# Nanobody variants against a Hyphomicrobiales DUF2147 protein

The target was a DUF2147 domain-containing protein from Hyphomicrobiales.

Target sequence: MRVASATLVAVGILSSGGAWASPEKMTGTWSRGDGLAAVRINKCGAAICAVNTWVKDPSNGEKVGDRLVMNVSPKEDGKLSGTAFDPQRNLTYRIDISVADQSMKTRGCVLGGLLCKSVGWTKQ

Starting nanobody, numbered sequentially along the chain: QLQLVESGGGLVQAGGSMRLSCAASGSISGRIMGWHRQAPGKQRELVAAIKGGGGGYDDSVKGRFTISRDNTKNTVYLQMNSLKVEDTAVYYCARLSADGMTVKYWGQGTQVTVSS

Folding the sequences together gives this model.
Amino acid sequence: MRVASATLVAVGILSSGGAWASPEKMTGTWSRGDGLAAVRINKCGAAICAVNTWVKDPSNGEKVGDRLVMNVSPKEDGKLSGTAFDPQRNLTYRIDISVADQSMKTRGCVLGGLLCKSVGWTKQ
Amino acid sequence: QLQLVESGGGLVQAGGSMRLSCAASGSISGRIMGWHRQAPGKQRELVAAIKGGGGGYDDSVKGRFTISRDNTKNTVYLQMNSLKVEDTAVYYCARLSADGMTVKYWGQGTQVTVSS
């Protein structure tokens, strides 16, 4: 039986507004650009959580209800950066996020940057 | 279907070394290969991966573990040095997705027990 490790649910901010990039812009429901998943993003305590609301193909271990816990803060380039924790897979990513009103780009990396994935998102 | 069979596990004293092997039933050339481990009472966690000729490591094992591969033998290795009791776990070989973020195939696992 396959036990899937983390699917990187990378969540991003494209900040055109300068130094005041805000995690609140990530709130909402987002479709992943590969067409295989959607998430709802809300505050969860001091963190930001993304929860899968729809998954096209659970054979890779991603399923509805999977959660990603992000601790991110604004950077000087207008992006959000920090960590994302996948409790399903006990895996922590470094994550960079660019979010605009209707679009978001995320880049997540593990193992000291050996494995990275960039993902685009569209607001529903 | 790719099959992955781990070997080389067993009992070792703390401070010791052990080498795990993972024999694949097909070509691993060009694939991202990894090792995960699952300690008692814990979830399975990614420990190391190899992408091309370069390896990456979780902080808990960096400097002590080395991942390598022999594409002609379709085999991945994990050299584990300076072993600690905390390294006790079942170790699983894995072939990762092309982006390296999910596992496509798991091995059956091999037990590593580090005694004090």
């Amino acid at each position: 039986m396959r036990v899937a490790s983390a699917t990187l649910v990378a969540v991003g901010i494209l900040s055109s507004g300068g130094a005041w990039a805000s995690p609140e812009k990530m709130t909402g429901t987002w479709s992943r650009g590969d067409g295989l998943a959607a998430v709802r993003i809300n505050k969860c305590g001091a963190a930001i959580c993304a929860v899968n609301t729809w998954v096209k193909d659970p054979s890779n271990g991603e399923k509805v209800g999977d959660r990603l816990v992000m601790n991110v803060s604004p950077k000087e380039d207008g992006k959000l950066s920090g960590t994302a924790f996948d409790p399903q897979r006990n895996l922590t990513y470094r994550i960079d996020i660019s979010v605009a009103d209707q679009s978001m780009k995320t880049r997540g990396c593990v193992l000291g940057g050996l494995l990275c994935k960039s993902v685009g998102w569209t607001k529903q | 279907q790719l099959q992955l069979v781990e070997s080389g596990g067993g009992l070792v004293q703390a401070g010791g070394s052990m080498r795990l092997s993972c024999a694949a039933s097909g070509s691993i050339s060009g694939r991202i290969m990894g090792w995960h481990r699952q300690a008692p009472g814990k979830q399975r966690e990614l420990v190391a991966a190899i992408k091309g000729g370069g390896g990456g490591y979780d902080d808990s094992v960096k400097g002590r573990f080395t991942i390598s591969r022999d594409n002609t033998k379709n085999t991945v290795y994990l050299q584990m040095n300076s072993l600690k009791v905390e390294d006790t776990a079942v170790y699983y070989c894995a072939r990762l997705s092309a982006d390296g973020m999910t596992v496509k195939y798991w091995g059956q696992g091999t037990q590593v027990t580090v005694s004090s």

All structures and outcomes here are a model's predictions, plausible but untested by experiment.

## CDR3 and the strand ending at target K117

Round 1 made two swaps in the binder's CDR3, D99E and M101F. D99 had formed a salt bridge with target K117, while M101 lay against target Y93, L115, C116 and K117. Computed binding was essentially unchanged, and the starting design remained the baseline. E99 kept the salt bridge, and F101 rested on target V110, L115 and C116. Retaining an acid and a hydrophobic side chain probably preserved the chemistry this strand needed.

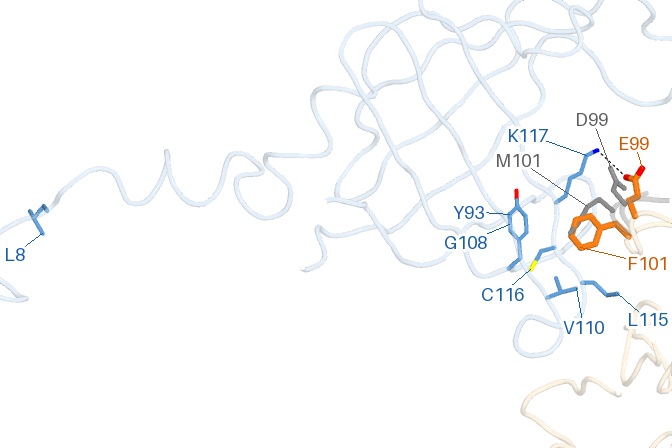
D99E and M101F near target Y93, V110 and L115 to K117, with old side chains in gray, new ones in orange and target residues in blue. Throughout, dashed lines are the polar contacts of just the one model drawn; the discussion ignores those that don't recur across predictions.

## CDR1, CDR2 and the target's leucine patch

Round 2 combined G54I and Y57Q in CDR2, where G54 had grazed target L114 and Y57 had grazed target L111. The pair was predicted to be harmless but no help, and was not kept. I54 settled against L114, while Q57 stayed at the fringe of L111. Either the added packing was worth little or the loss of tyrosine offset it.

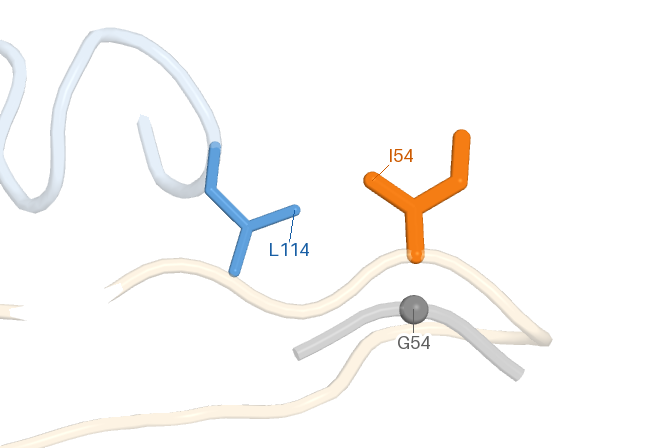
G54I beside target L114.

Round 3 tried I32W in CDR1, replacing an isoleucine that sat against target L115. Computed binding fell sharply. The model could not place the variant reliably, so its contacts were unknown. A compact aliphatic side chain suits a leucine neighbour, and the indole may have been too large for the space.

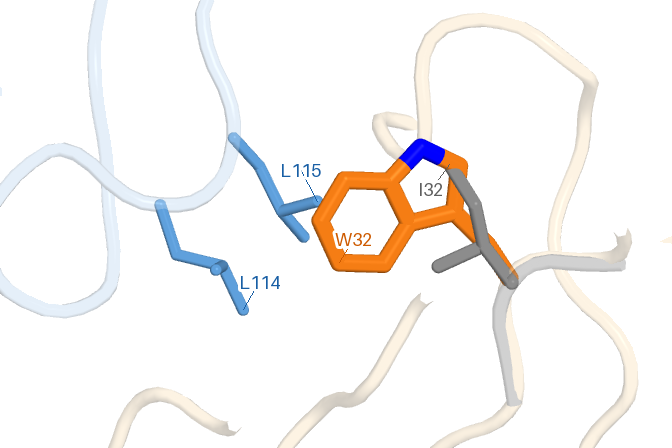
I32W near target L114 and L115, with the variant laid onto the earlier design's pose.

Round 4 paired I50Q with K51L. Binder I50 had only brushed target L114, whereas K51 lay along target L114 and L115. This was a poorer predicted binder, with no dependable bound arrangement. Lysine can offer its hydrocarbon stem to leucines while keeping its charge in water, which a branched replacement may not reproduce, but either swap could have caused the loss.

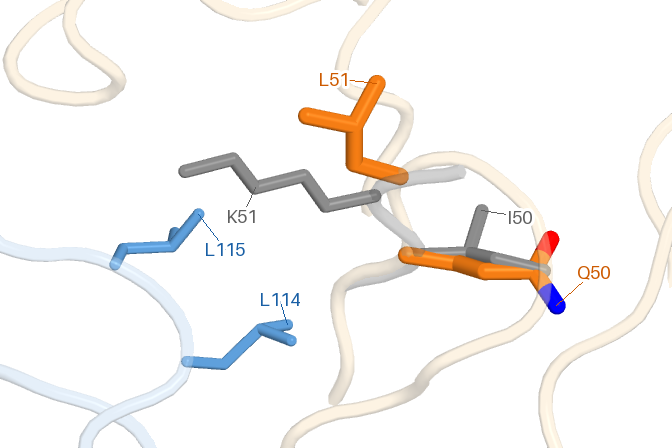
I50Q and K51L near target L114 and L115, superposed on the earlier design's pose.

Round 5 changed that same marginal neighbour of target L114 on its own, with I50S. The swap was predicted to be harmful, and the binder's placement was again uncertain. So slight a contact hardly explained the result. The isoleucine may instead have supported CDR2 in a way that small, polar serine could not.

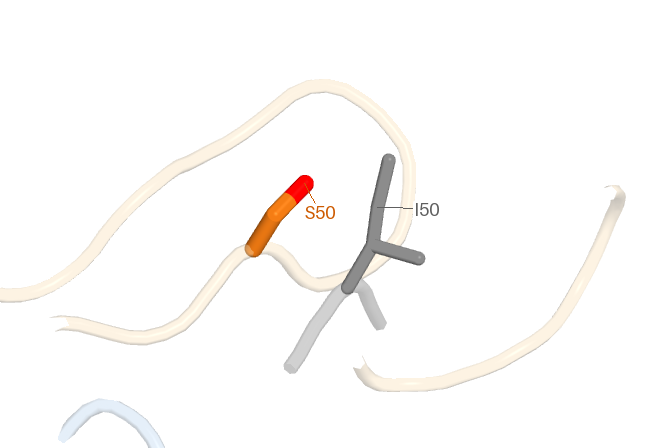
I50S, with no target residue close enough to be drawn.

Round 6 introduced G56W in CDR2 and L96Y in CDR3. G56 had skimmed target L111 and L114, and L96 had just reached target L115. Computed binding went down steeply, and no trustworthy complex emerged. A light contact need not mean spare room, and either aromatic ring could have crowded the leucines.

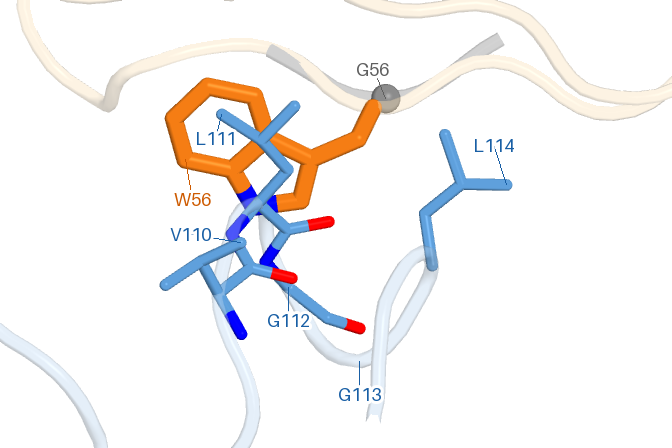
G56W beside target V110 to L114, with the variant set onto the earlier design's pose.

Round 7 combined K51W, at the lysine resting on target L114 and L115, with G56L, at the glycine bordering target L111 and L114. The result was a much poorer predicted binder that the model could not seat with confidence. Hydrophobic side chains might seem a natural match for this patch, but their shape, or the loss of glycine's backbone freedom, may have mattered more.

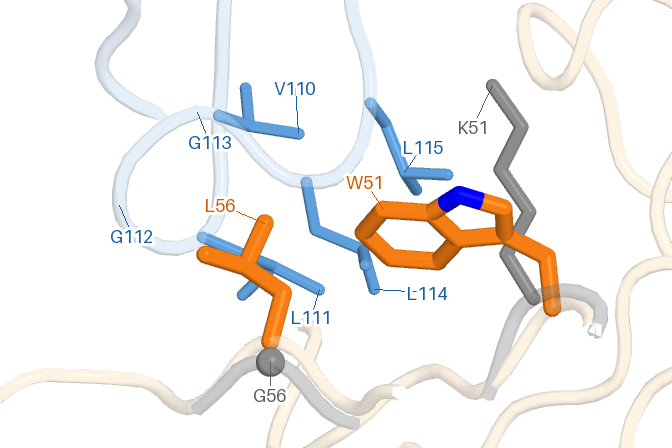
K51W and G56L near target V110 to L115, overlaid on the earlier design's pose.

Round 8 tested G54R alone, at the glycine that made faint contact with target L114. Computed binding went up, and this variant became the baseline. R54 lay against L114 without forming a salt bridge, so the gain likely came from its aliphatic stem. Isoleucine had reached the same leucine in round 2, where the accompanying swap may have hidden a benefit.

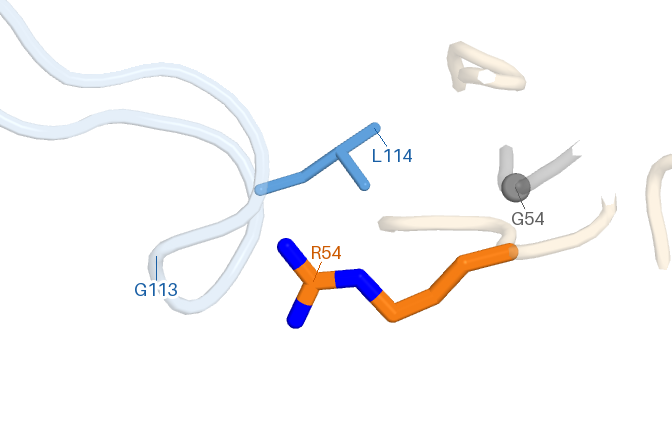
G54R beside target G113 and L114.

## Both loops and the charged flanks, target R89 and K117

Round 9 applied K51G and M101G. In the new baseline, binder K51 touched target L114, and M101 covered target L115, C116 and K117. Together the swaps were predicted to be very harmful, leaving no reliable pose. Removing both side chains probably cost packing and loosened both loops, though their shares of the damage could not be separated.

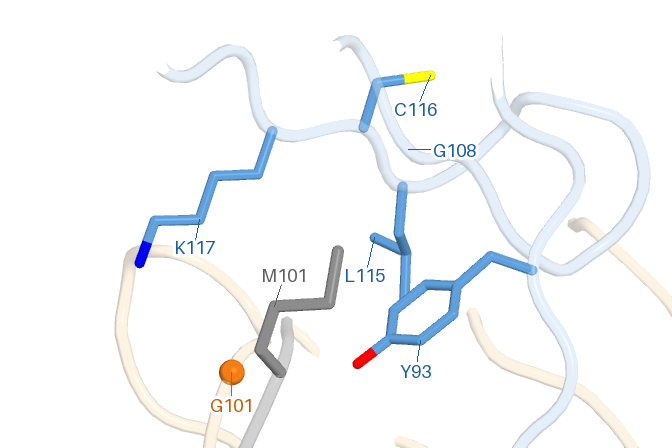
M101G near target Y93 and L115 to K117, with the variant laid onto the earlier design's pose.

Round 10 made the CDR3 swaps T102D and K104L, at positions with no lasting contact with the target. Computed binding rose substantially, and both joined G54R in the baseline. D102 formed a salt bridge with target R89, and the binder's framework residue R44 gained a backbone hydrogen bond to target N90. L104 still made no consistent contact. The new charge pair was the most evident explanation, although removing the lysine's positive charge might also have helped at a site bearing arginine and lysine.

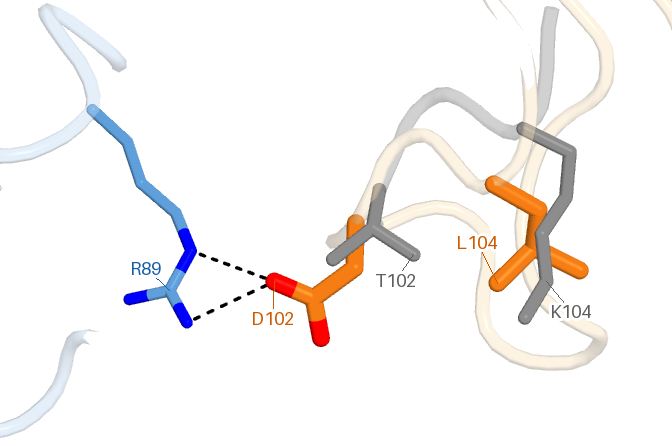
T102D and K104L with target R89.

Round 11 tried R54M and D99R. R54 had leaned on target L114, and D99 had both packed and paired its charge with target K117. This was a far poorer predicted binder. M54 still met L114, but R99 only grazed target C116 and K117. Binder Q43 and R44 lost their hold on target N90, and the bridge from D102 to target R89 disappeared. Repulsion between R99 and the target's lysine plausibly shifted the whole binder.

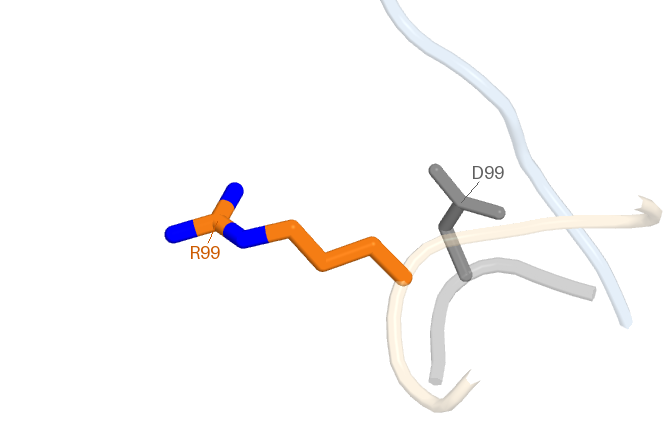
D99R, with the old binder laid onto the new pose and no target residue near enough to draw.

Round 12 lengthened the acidic partner of target K117 by one methylene, with D99E alone. Computed binding dropped heavily. E99 lost the salt bridge and merely brushed target C116 and K117, and binder R44 lost its hydrogen bond to target N90. The same swap had been tolerated in round 1, alongside M101F and before D102 was present. Perhaps a loop held at both flanks had less freedom to accommodate a longer acid.

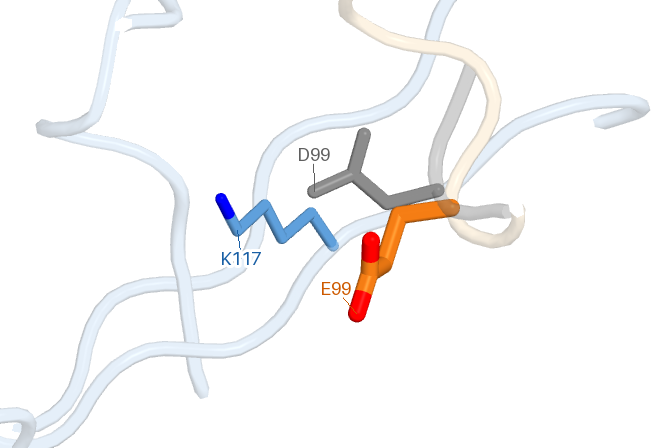
D99E near target K117, with the old binder superposed on the new pose.

Round 13 added a methyl group in CDR2 with G55A, where the glycine had lightly touched target L114. The swap was predicted to be harmful. A55 touched L114 just as lightly, so the contacts offered no explanation. The loop may have needed a backbone conformation that comes more easily to glycine.

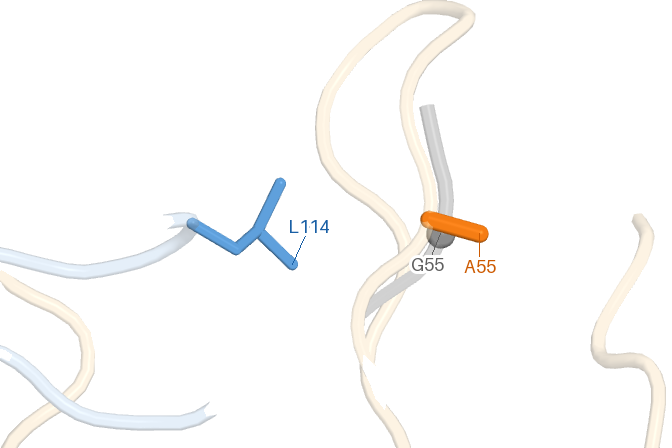
G55A beside target L114.

Round 14 combined I50L and M101D. I50 had been at the edge of target L114, while M101 now made a backbone hydrogen bond to target R89 and lay against target V110, C116 and K117. Computed binding went down. L50 kept the faint contact, and D101 gained a salt bridge with K117 but lost methionine's other partners. Another charge pair may have been a poor exchange for them, though I50L could also have contributed.

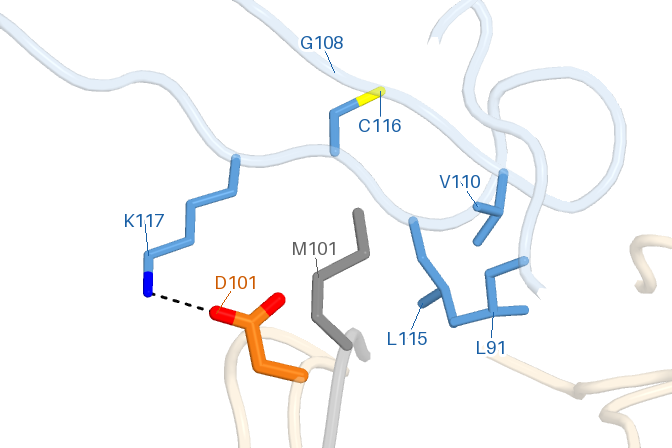
M101D near target L91, V110 and L115 to K117.

Round 15 paired G56Y, at the glycine skirting target L111 and L114, with D99P, at the aspartate bridged to target K117. The variant was a much poorer predicted binder and had no well-defined placement. Proline removes the charge and constrains the backbone, while tyrosine adds bulk, and either might have been enough.

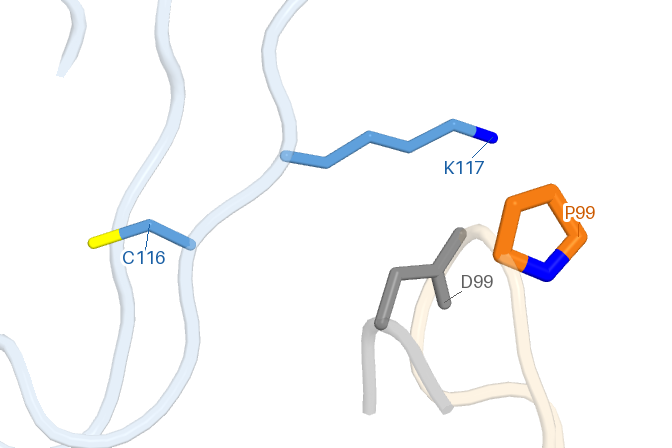
D99P near target C116 and K117, with the variant set onto the earlier design's pose.

Round 16 made R54Y and D99V, replacing the arginine on target L114 and the acid facing target K117. The combination was predicted to be strongly harmful. Y54 scarcely reached L114, and V99 only skimmed target C116. Binder Q43 moved from target N90 to R89 and hydrogen-bonded to the backbone of target Q88, while binder R44 and D102 lost their polar links. The resemblance to round 11 suggested that D99 helped keep the binder aligned.

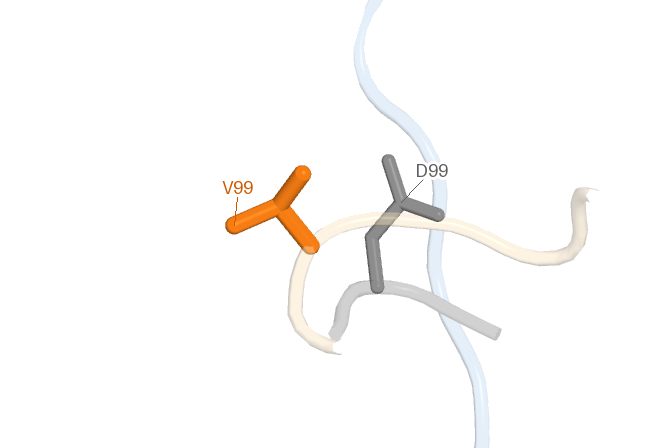
D99V, with the old binder overlaid on the new pose and no target residue within drawing range.

Round 17 tested R54Q with G100W. R54 had rested on target L114, and G100 had made only glancing contact with target L115. This was a better predicted binder, and both swaps entered the baseline. Q54 maintained the packing on L114. W100 spread across target Y93, V110, L115, C116 and K117 and hydrogen-bonded to the backbone of C116, while binder M101 gained packing on target R89. The broad indole probably suited this largely nonpolar strand surface, but neither swap was tested alone.

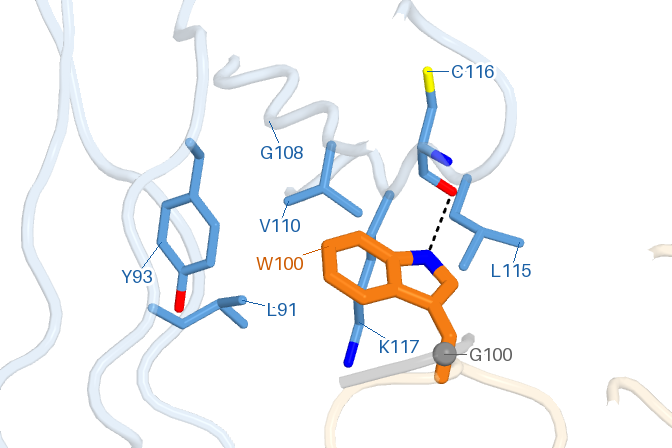
G100W among target Y93, V110 and L115 to K117, with the old binder laid onto the new pose.

Round 18 combined G56Y and D102H. G56 had bordered target L111 and L114, and D102 had held the salt bridge to target R89. Computed binding fell a long way, and the model found no convincing pose. Histidine cannot supply aspartate's negative charge, and tyrosine may have crowded CDR2, so the cause remained ambiguous.

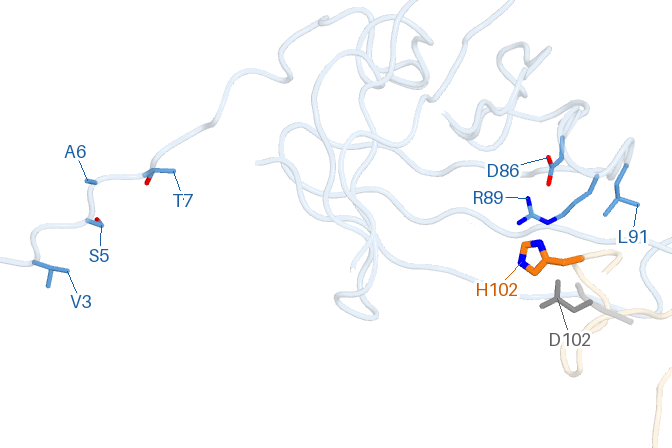
D102H near target D86, R89 and L91.

## The interface as a whole

The best design was the round 17 variant, a far better predicted binder than the start. It differed from the start by G54Q, G100W, T102D and K104L.

Final sequence: QLQLVESGGGLVQAGGSMRLSCAASGSISGRIMGWHRQAPGKQRELVAAIKGGQGGYDDSVKGRFTISRDNTKNTVYLQMNSLKVEDTAVYYCARLSADWMDVLYWGQGTQVTVSS

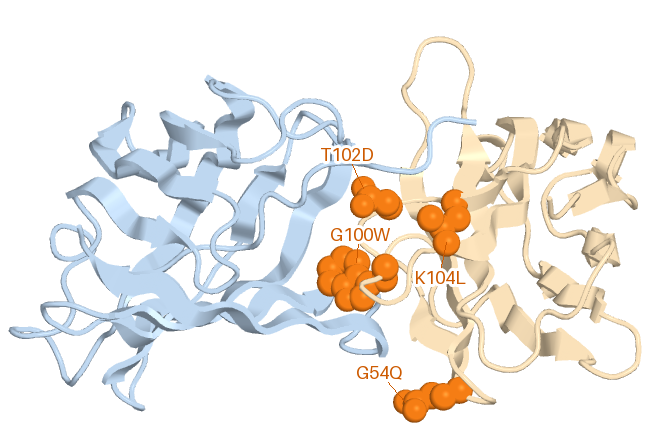
The final complex, with the target in pale blue, the binder in pale orange and side chains that differ from the start as orange spheres.

The predictions favored a CDR3 with a hydrophobic centre and an acid on each side. Binder W100 covered the target strands around Y93, V110 and L115 to K117, with M101 beside it on target R89 and Y93. Binder D99 paired with target K117, and D102 with target R89. Once both bridges were present, position 99 needed aspartate's length as well as its charge.

At the target's leucines, the predictions favored moderate packing: binder I32 on L115, L46 on L111, and K51 on L114, joined there by a flexible, polar-tipped side chain such as glutamine or arginine at binder position 54. Framework residues Q43 and R44 held target N90.

They disfavored tryptophan at binder position 32, serine at 50 and even alanine at 55. Every variant that replaced binder K51 or G56, put glycine or aspartate at 101, or removed the acid at 99 or 102 also lost computed binding, although each carried a second swap. Overall, the predictions favored keeping the binder's glycines at 55 and 56 and both aspartates, and placing aromatic bulk at position 100, over the target's strands.